# Nanobody substitutions against ribosomal protein bL21

The target was bL21, a protein of the large subunit of the bacterial ribosome.

Target sequence (possibly a single domain): MYAVFQSGGKQHRVSEGQVVRLEKLEKATGETVEFDSVLMVVNGEDVKIGAPVVTGAKVVAEVVAQGRGDKIKIVKFRRRKHSRKQQGHRQWFTEVKITGIQA

Starting binder, a 126-residue nanobody (VHH): QVQLVESGGGLVQAGDSLRLSCAASGRKIVFLADGWFRQALGKEREFVAVIRLLTGETYYTDSVKGRFTISRDNAKNTVYLQMNSLKPEDTAVYYCARSPDVFNTEEEIRTGYKYWGQGTQVTVSS

In silico complex, binder last:
């Protein structure tokens, strides 16, 4: 059984027990979060696709970490003293463990 | 086994339109991202367009924006590329590419496809 839900403008295909990295959530480590923007639920041959969301479906997860990842570091050769100006677009993330999918 | 088959290519004049189709056959797969790529003679294959199944969101390379439209018929499991106002620089072999995974990044949109068609030739004469 897996679901696709939307969080932070991104889609996530998940199954129970999976750890996934999401756009930052204002939640503490150990907190439970629920996602109701579920776009699809697949259970064996049963495929539910939302219009746009699957009514009554939820993905339940527990926050396991908060962090910041460097996605792209743009190095401008300008002076470095020459000092290099970092233009990395830093993305804060929240890692969650999927604890259940309610369809 | 999954096979993707493109159709709708051909020889046209500049300013004409063509519609490409990509049908899937064999094992049933829910494709969550569908794309088109093209390769001109002597060049590397380049990304053209992508559509996400669940939201209908689309993304296009700059050179085709406003001229090309990607769409999908979910009942037929078929993805289309409507190409309007064709230019000689659009001449290429066009490839359908499809993925059962979700795409969230520009890199995934360009490189994340697991299934590819064999290509259909589009030639646009001056």
């Amino acid at each position: 059984m897996y679901a696709v839900f939307q969080s932070g403008g991104k889609q996530h295909r998940v199954s129970e027990g999976q750890v996934v990295r999401l756009e930052k959530l204002e939640k503490a480590t150990g907190e439970t979060v629920e996602f109701d923007s579920v776009l699809m639920v697949v259970n064996g041959e049963d495929v539910k696709i939302g219009a746009p969301v699957v009514t009554g479906a939820k993905v339940v997860a527990e926050v396991v970490a908060q962090g910041r990842g460097d996605k792209i570091k743009i190095v401008k050769f300008r002076r470095r003293k020459h000092s290099r100006k970092q233009q990395g677009h830093r993305q804060w993330f929240t890692e969650v463990k999927i604890t259940g999918i309610q369809a | 086994q999954v096979q993707l088959v493109e159709s709708g290519g051909g020889l046209v004049q500049a300013g004409d339109s063509l519609r490409l189709s990509c049908a899937a056959s064999g094992r049933k797969i829910v494709f969550l991202a569908d794309g088109w790529f093209r390769q001109a003679l002597g060049k590397e294959r380049e990304f053209v367009a992508v559509i996400r199944l669940l939201t209908g969101e689309t993304y296009y390379t700059d050179s085709v924006k406003g001229r090309f439209t990607i769409s999908r018929d979910n009942a037929k499991n078929t993805v289309y590329l409507q190409m309007n106002s064709l230019k000689p620089e659009d001449t290429a072999v066009y490839y359908c590419a499809r993925s059962p995974d979700v795409f969230n990044t520009e890199e995934e949109i360009r490189t994340g496809y697991k299934y590819w068609g064999q290509g259909t030739q589009v030639t646009v004469s001056s």

The site lay on the target's β-strands, with a hydrophobic patch around Val4, Leu39 and Met40 beside a polar stretch from Lys10 to Arg13. Residues are numbered sequentially along each chain, without an antibody numbering scheme. All structures and binding changes came from a computational model of the interface, and none was measured.

## CDR3 and the polar strand

The first step was D101N/V102T. The binder's Asp101 only grazed target Arg13, while Val102 lay against target Val4 and Gln11. The pair likely made the binder neither tighter nor looser than the starting design, which stayed in place. Thr102 kept both contacts and added a hydrogen bond to the Gln11 backbone, and binder Val30 reached target Val47. The new bond may only have repaid the cost of taking a hydroxyl out of water.

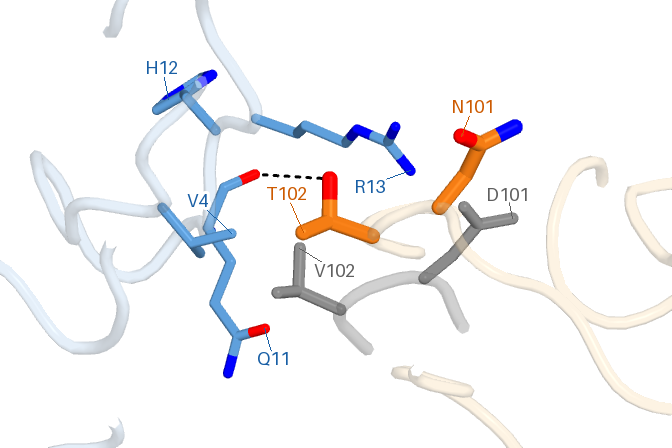
D101N/V102T near target Val4, Gln11, His12 and Arg13, with old side chains gray, new ones orange and target residues blue. In every panel, a dashed line is a polar contact in that particular model; only those that persist from model to model count as bonds in the text.

V102Q replaced the same valine, between target Val4 and Gln11, with a longer polar residue. The variant's predicted affinity was lower than that of the best design so far. It could not be placed reliably on the target. Threonine shares valine's compact, branched shape and glutamine does not, so shape may have mattered here.

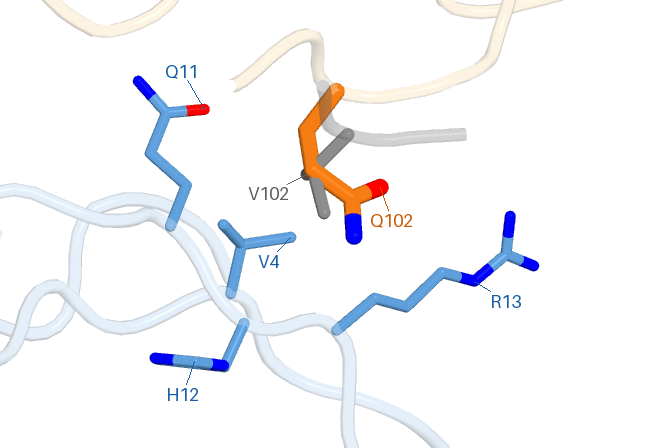
V102Q with target Val4, Gln11, His12 and Arg13.

Next came P100W/N104L. The backbone of binder Pro100 hydrogen-bonded to target Arg13, and Asn104 rested on target Lys10 while bonding to the Gln11 backbone. In the model, the pair seemed strongly unfavorable to binding. No dependable pose emerged. Leucine cannot make asparagine's hydrogen bond and tryptophan adds much bulk, but their effects could not be separated.

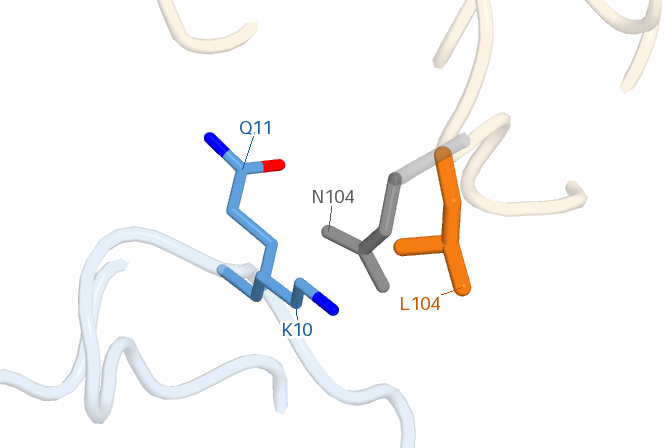
N104L with target Lys10 and Gln11.

N104M changed only the asparagine that met target Lys10 and Gln11. In predicted binding, the best design so far held a large advantage. The variant's placement was again uncertain. Methionine lacks an amide, which suggested that the bond to the target's backbone was an anchor.

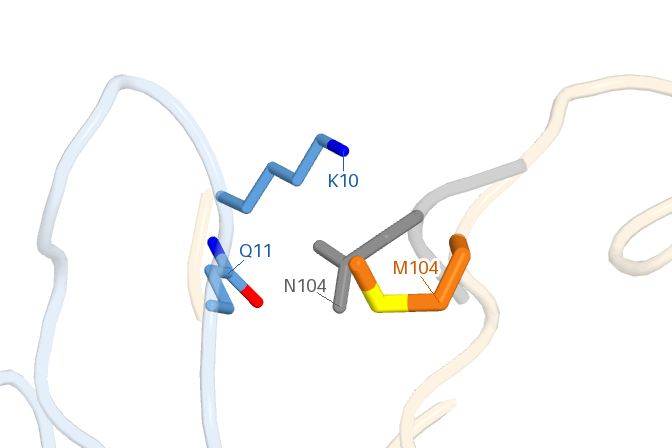
N104M with target Lys10 and Gln11.

## CDR2 and neighboring CDR3 contacts

L54R altered the CDR2 leucine nestled against target Val4, Leu39 and Met40. With this substitution, computed affinity fell steeply. The model found no convincing pose, plausibly because a long, charged side chain suited the hydrophobic patch poorly.

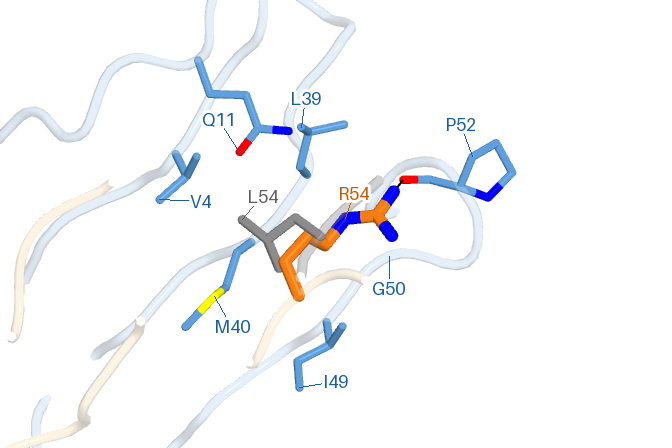
L54R with target Val4, Gln11, Leu39, Met40 and Ile49.

R52V/D101P combined the two loops. Binder Arg52 leaned on target Gln11, and Asp101 brushed target Arg13. The pair likely made a far looser binder than the best design so far. Its pose was unresolved. Proline could have constrained CDR3, although this step alone could not assign blame.

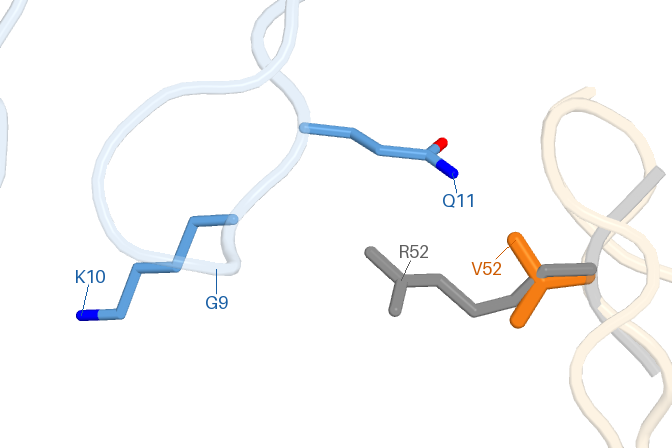
R52V, laid onto the earlier design's pose, with target Gly9, Lys10 and Gln11.

N104D put an acid in place of the amide that contacted target Lys10 and Gln11. Modelled affinity came out lower. Asp104 still lay against Lys10, and binder Val30 picked up target Val47, but the bond to the Gln11 backbone disappeared. Aspartate has nearly asparagine's shape without its donor NH₂, so hydrogen-bond donation was probably what this position needed.

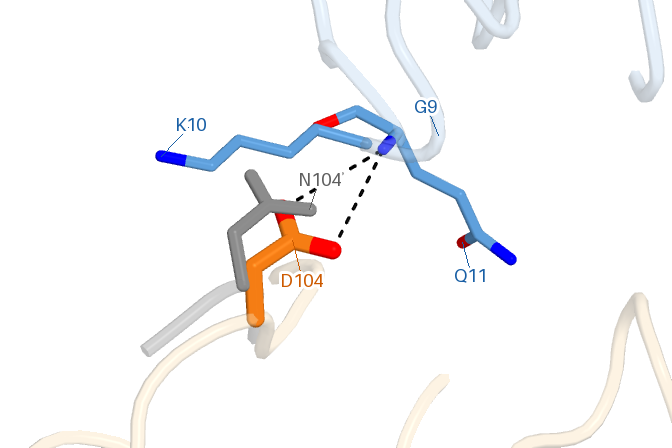
N104D with target Gly9, Lys10 and Gln11.

R52S shortened the binder arginine that leaned on target Gln11. It seemed inconsequential for predicted binding and was not kept. Ser52 made no lasting contact with the target, implying that the arginine's contact had contributed little.

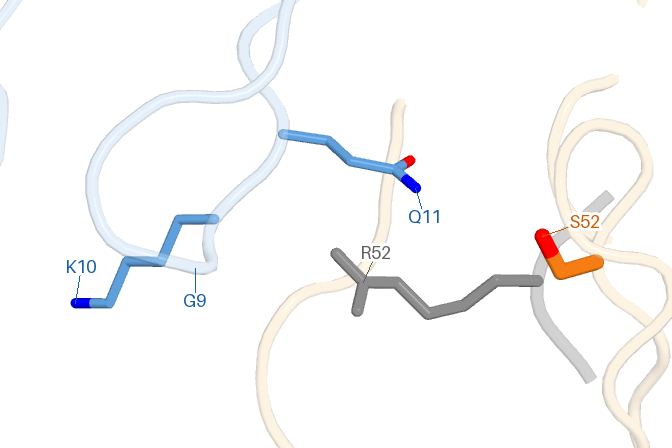
R52S with target Gly9, Lys10 and Gln11.

E57D trimmed one methylene from a CDR2 glutamate that had no steady contact with the target. The predicted advantage went to the variant, which became the best design so far. Asp57 also stayed clear of the target, but the pose shifted and binder Val30 gained target Val47. That contact had appeared in unimproved variants too, so the contacts did not explain the gain.

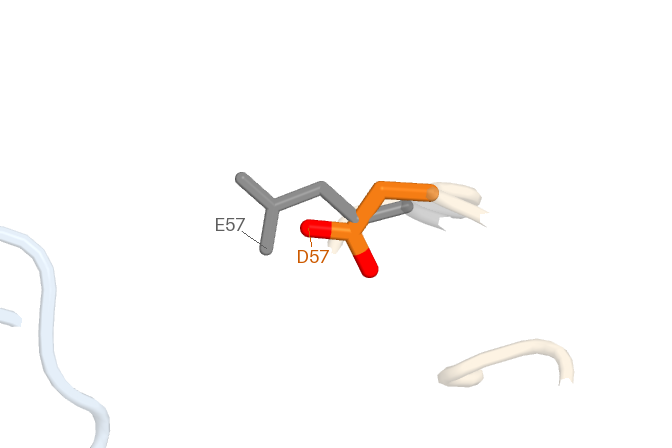
E57D, with no target residue close enough to be drawn.

R52Y was made on the design carrying E57D, where Arg52 only skimmed target Gln11. Here the binder's computed affinity slipped. Tyr52 found no steady partner on the target. Since serine had lost the contact harmlessly, the ring's bulk was a likelier cause.

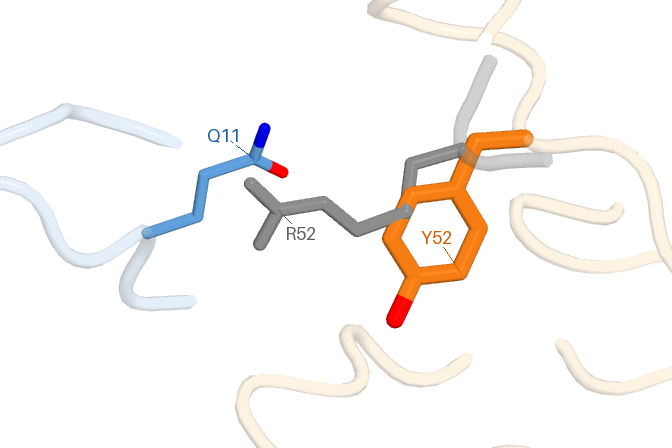
R52Y with target Gln11.

L53Y enlarged a binder leucine that lightly touched target Ile49. It likely left binding about as tight as before, and Leu53 was retained. In a shifted pose, Tyr53 and Leu54 both pressed against Ile49, and binder Val50 and Arg52 reached target Phe77, while Val30 lost target Val47. The gains and the rearrangement may have cancelled out.

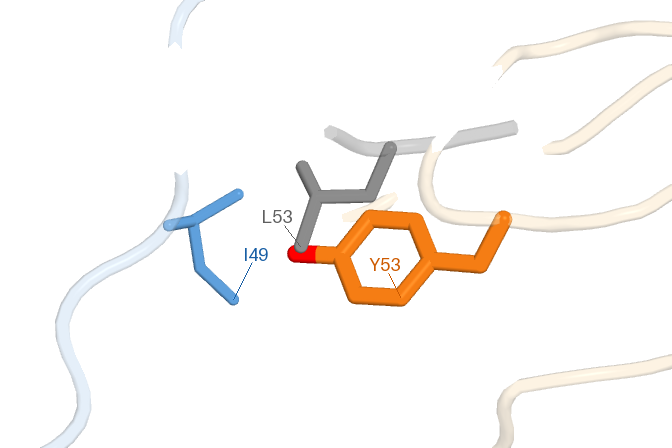
L53Y with target Ile49.

## The hydrophobic patch and the Arg13 edge

V30I/P100D changed the CDR1 valine lying on target Met40 and Val47, and the proline whose backbone bonded to target Arg13. Predicted affinity was higher, and both substitutions were carried forward with E57D. Ile30 and Asp100 kept the same contacts. Isoleucine may have covered the patch more fully, and aspartate may have complemented the nearby positive charge, but neither was tested alone.

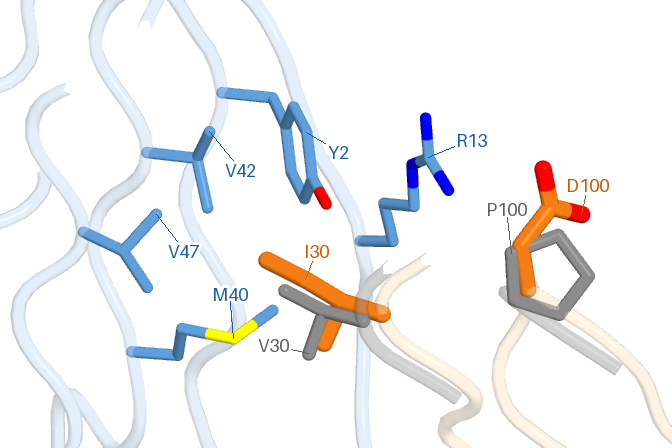
V30I/P100D with target Tyr2, Arg13, Met40, Val42 and Val47.

L54F/D101E enlarged the leucine on target Val4, Leu39 and Met40 and lengthened the aspartate at the fringe of target Arg13. The pair seemed highly unfavorable to modelled binding. Both new residues kept their predecessors' partners, though the pose moved. The phenyl ring may have been too large for its space, but a cost from Glu101 could not be excluded.

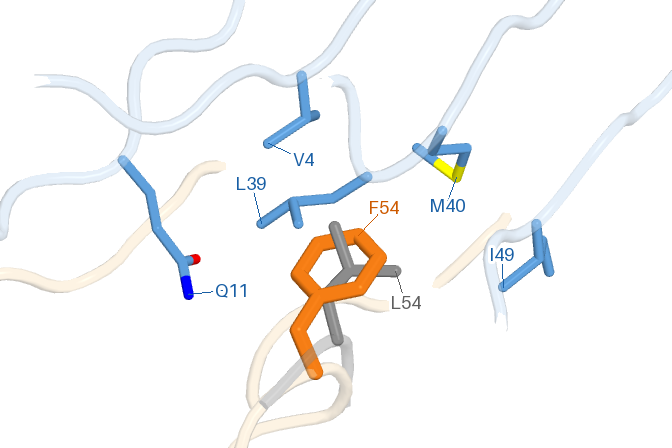
L54F with target Val4, Gln11, Leu39, Met40 and Ile49.

L32V shortened the CDR1 leucine resting on target Met40. The prediction favored the best design so far by a wide margin. Val32 still touched Met40, Asp100 formed a salt bridge with target Arg13, and Val102 reached target His12. The contacts did not account for so large a loss, though a shorter side chain may have fitted less snugly.

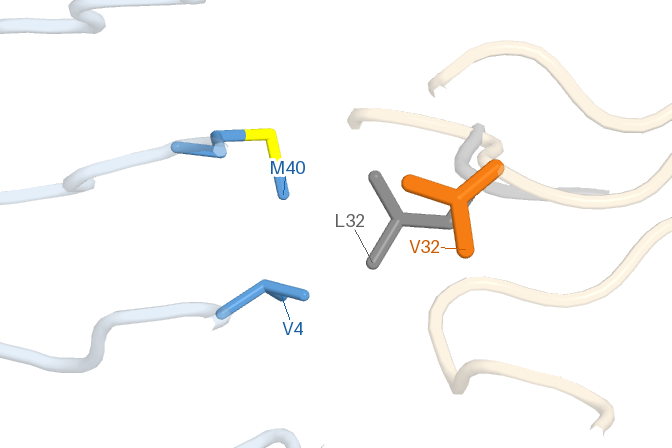
L32V with target Val4 and Met40.

L54I swapped the leucine on target Val4, Leu39 and Met40 for its isomer. Expected affinity dropped sharply. Ile54 held Val4 and Leu39 but lost Met40, and the same Asp100 salt bridge and Val102 contact with His12 appeared without compensating. Branching nearer the backbone apparently cost reach, so hydrophobicity alone was not enough.

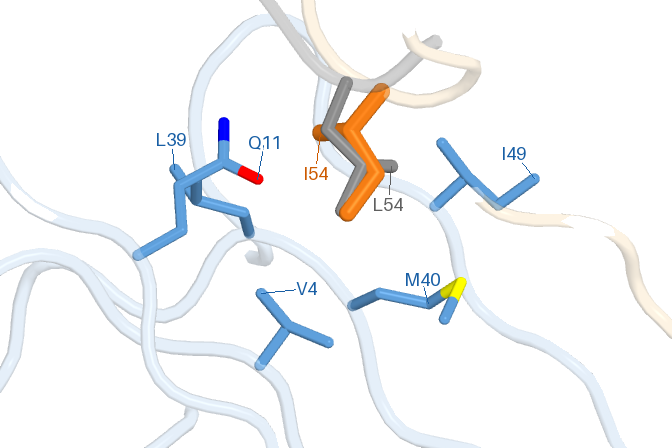
L54I with target Val4, Gln11, Leu39, Met40 and Ile49.

L32T placed a small polar residue where leucine met target Met40. It likely made the binder looser than the best design so far. Thr32 lost steady contact with the target and the pose changed. Binder Ile30 left Met40 and Val47 for Ile49, Phe31 met target Tyr2 and Arg13, and Asp100 lost its backbone bond to Arg13. Leu32 had probably helped hold the original arrangement.

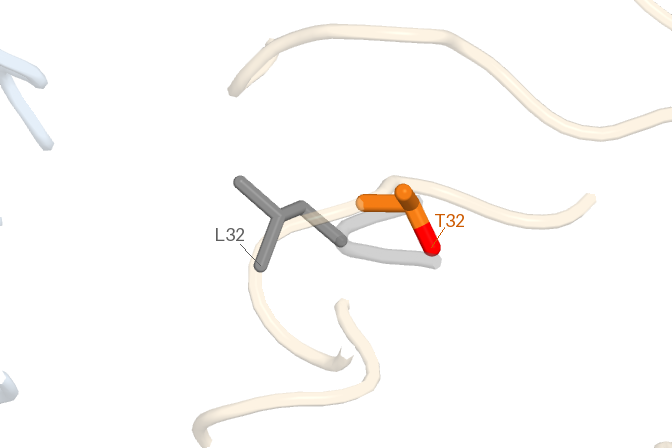
L32T, with the old binder laid onto the new pose and no target residue close enough to be drawn.

L32N replaced that leucine on target Met40 with a polar residue of similar outline. Its computed affinity was lower. Asn32 came away from the target, and the same contacts were gained and lost as with threonine. Taken with the valine result, this suggested that the position needed both leucine's reach and its nonpolar surface.

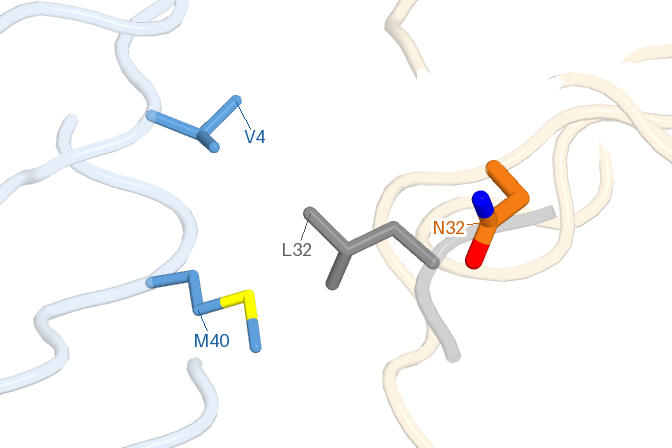
L32N with target Val4 and Met40.

## CDR3 and the rim of the site

D101P, on its own, changed the binder aspartate that grazed target Arg13. It seemed very unfavorable to predicted binding. Pro101 grazed Arg13 just as lightly, so the contacts offered no explanation. Asparagine had been tolerated alongside V102T, which pointed to proline's rigid backbone more than the lost charge. This could also have accounted for the R52V/D101P result.

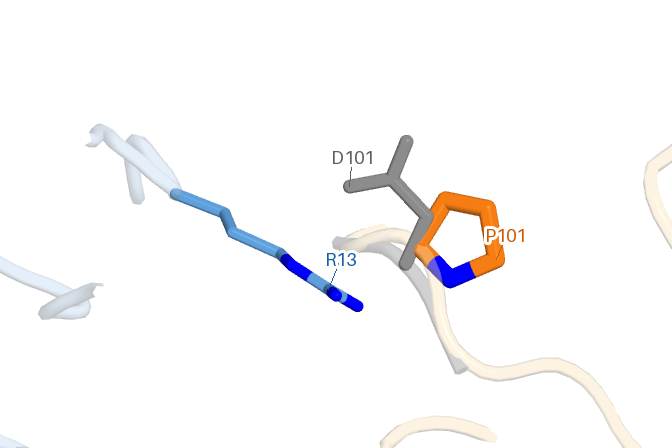
D101P with target Arg13.

T55I/N104D changed a CDR2 threonine that skirted target Gln6, Gln11 and Leu39, and the asparagine on target Lys10 and Gln11. The best design so far kept a large predicted advantage. In a shifted pose, Ile55 settled against Gln11, while Asp104 kept Lys10 but again lacked the backbone bond. Asp100 and Asp101 both formed salt bridges with target Arg13, but binder Lys114 brought a like charge close to it. The missing bond probably contributed, and the share due to T55I was unknown.

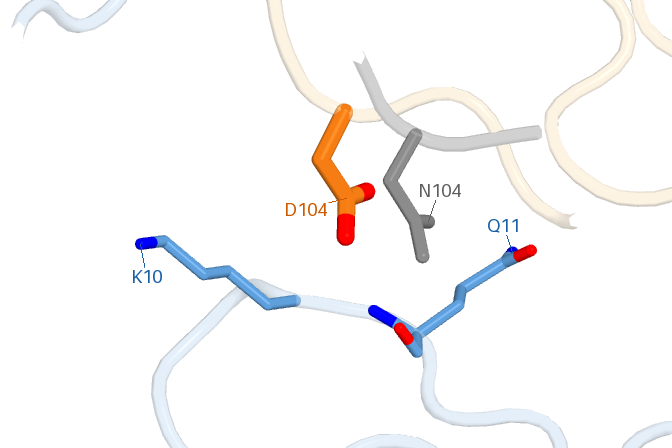
N104D with target Lys10 and Gln11.

## What the target wants from a binder

The best design overall carried V30I/E57D/P100D. It was predicted to bind far better than the start, with moderate confidence in its interface.

Final sequence: QVQLVESGGGLVQAGDSLRLSCAASGRKIIFLADGWFRQALGKEREFVAVIRLLTGDTYYTDSVKGRFTISRDNAKNTVYLQMNSLKPEDTAVYYCARSDDVFNTEEEIRTGYKYWGQGTQVTVSS

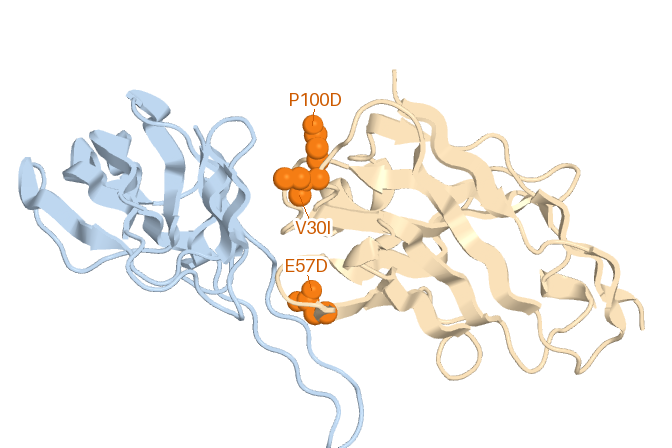
The final complex, with the target pale blue, the binder pale orange and side chains that differ from the start as orange spheres.

On the hydrophobic patch, the predictions favored closely fitted aliphatic side chains: binder Leu54 on target Val4, Leu39 and Met40, Leu32 on Met40, and Ile30 on Met40 and Val47. Every variant that replaced Leu32 or Leu54 fared worse, even with another hydrophobic residue.

Along the polar strand, they favored Asn104 bonding to the target's Gln11 backbone, a compact branched residue at binder position 102 against target Val4, Gln11 and Arg13, and a backbone hydrogen bond from position 100 to Arg13. Asp100 was supported only together with Ile30, and Asp57 helped without steady target contact.

The predictions argued against proline at binder position 101, glutamine at 102, tyrosine at 52 and losing the amide at 104. Extra salt bridges to target Arg13 did not rescue variants that had disturbed either key leucine or Asn104.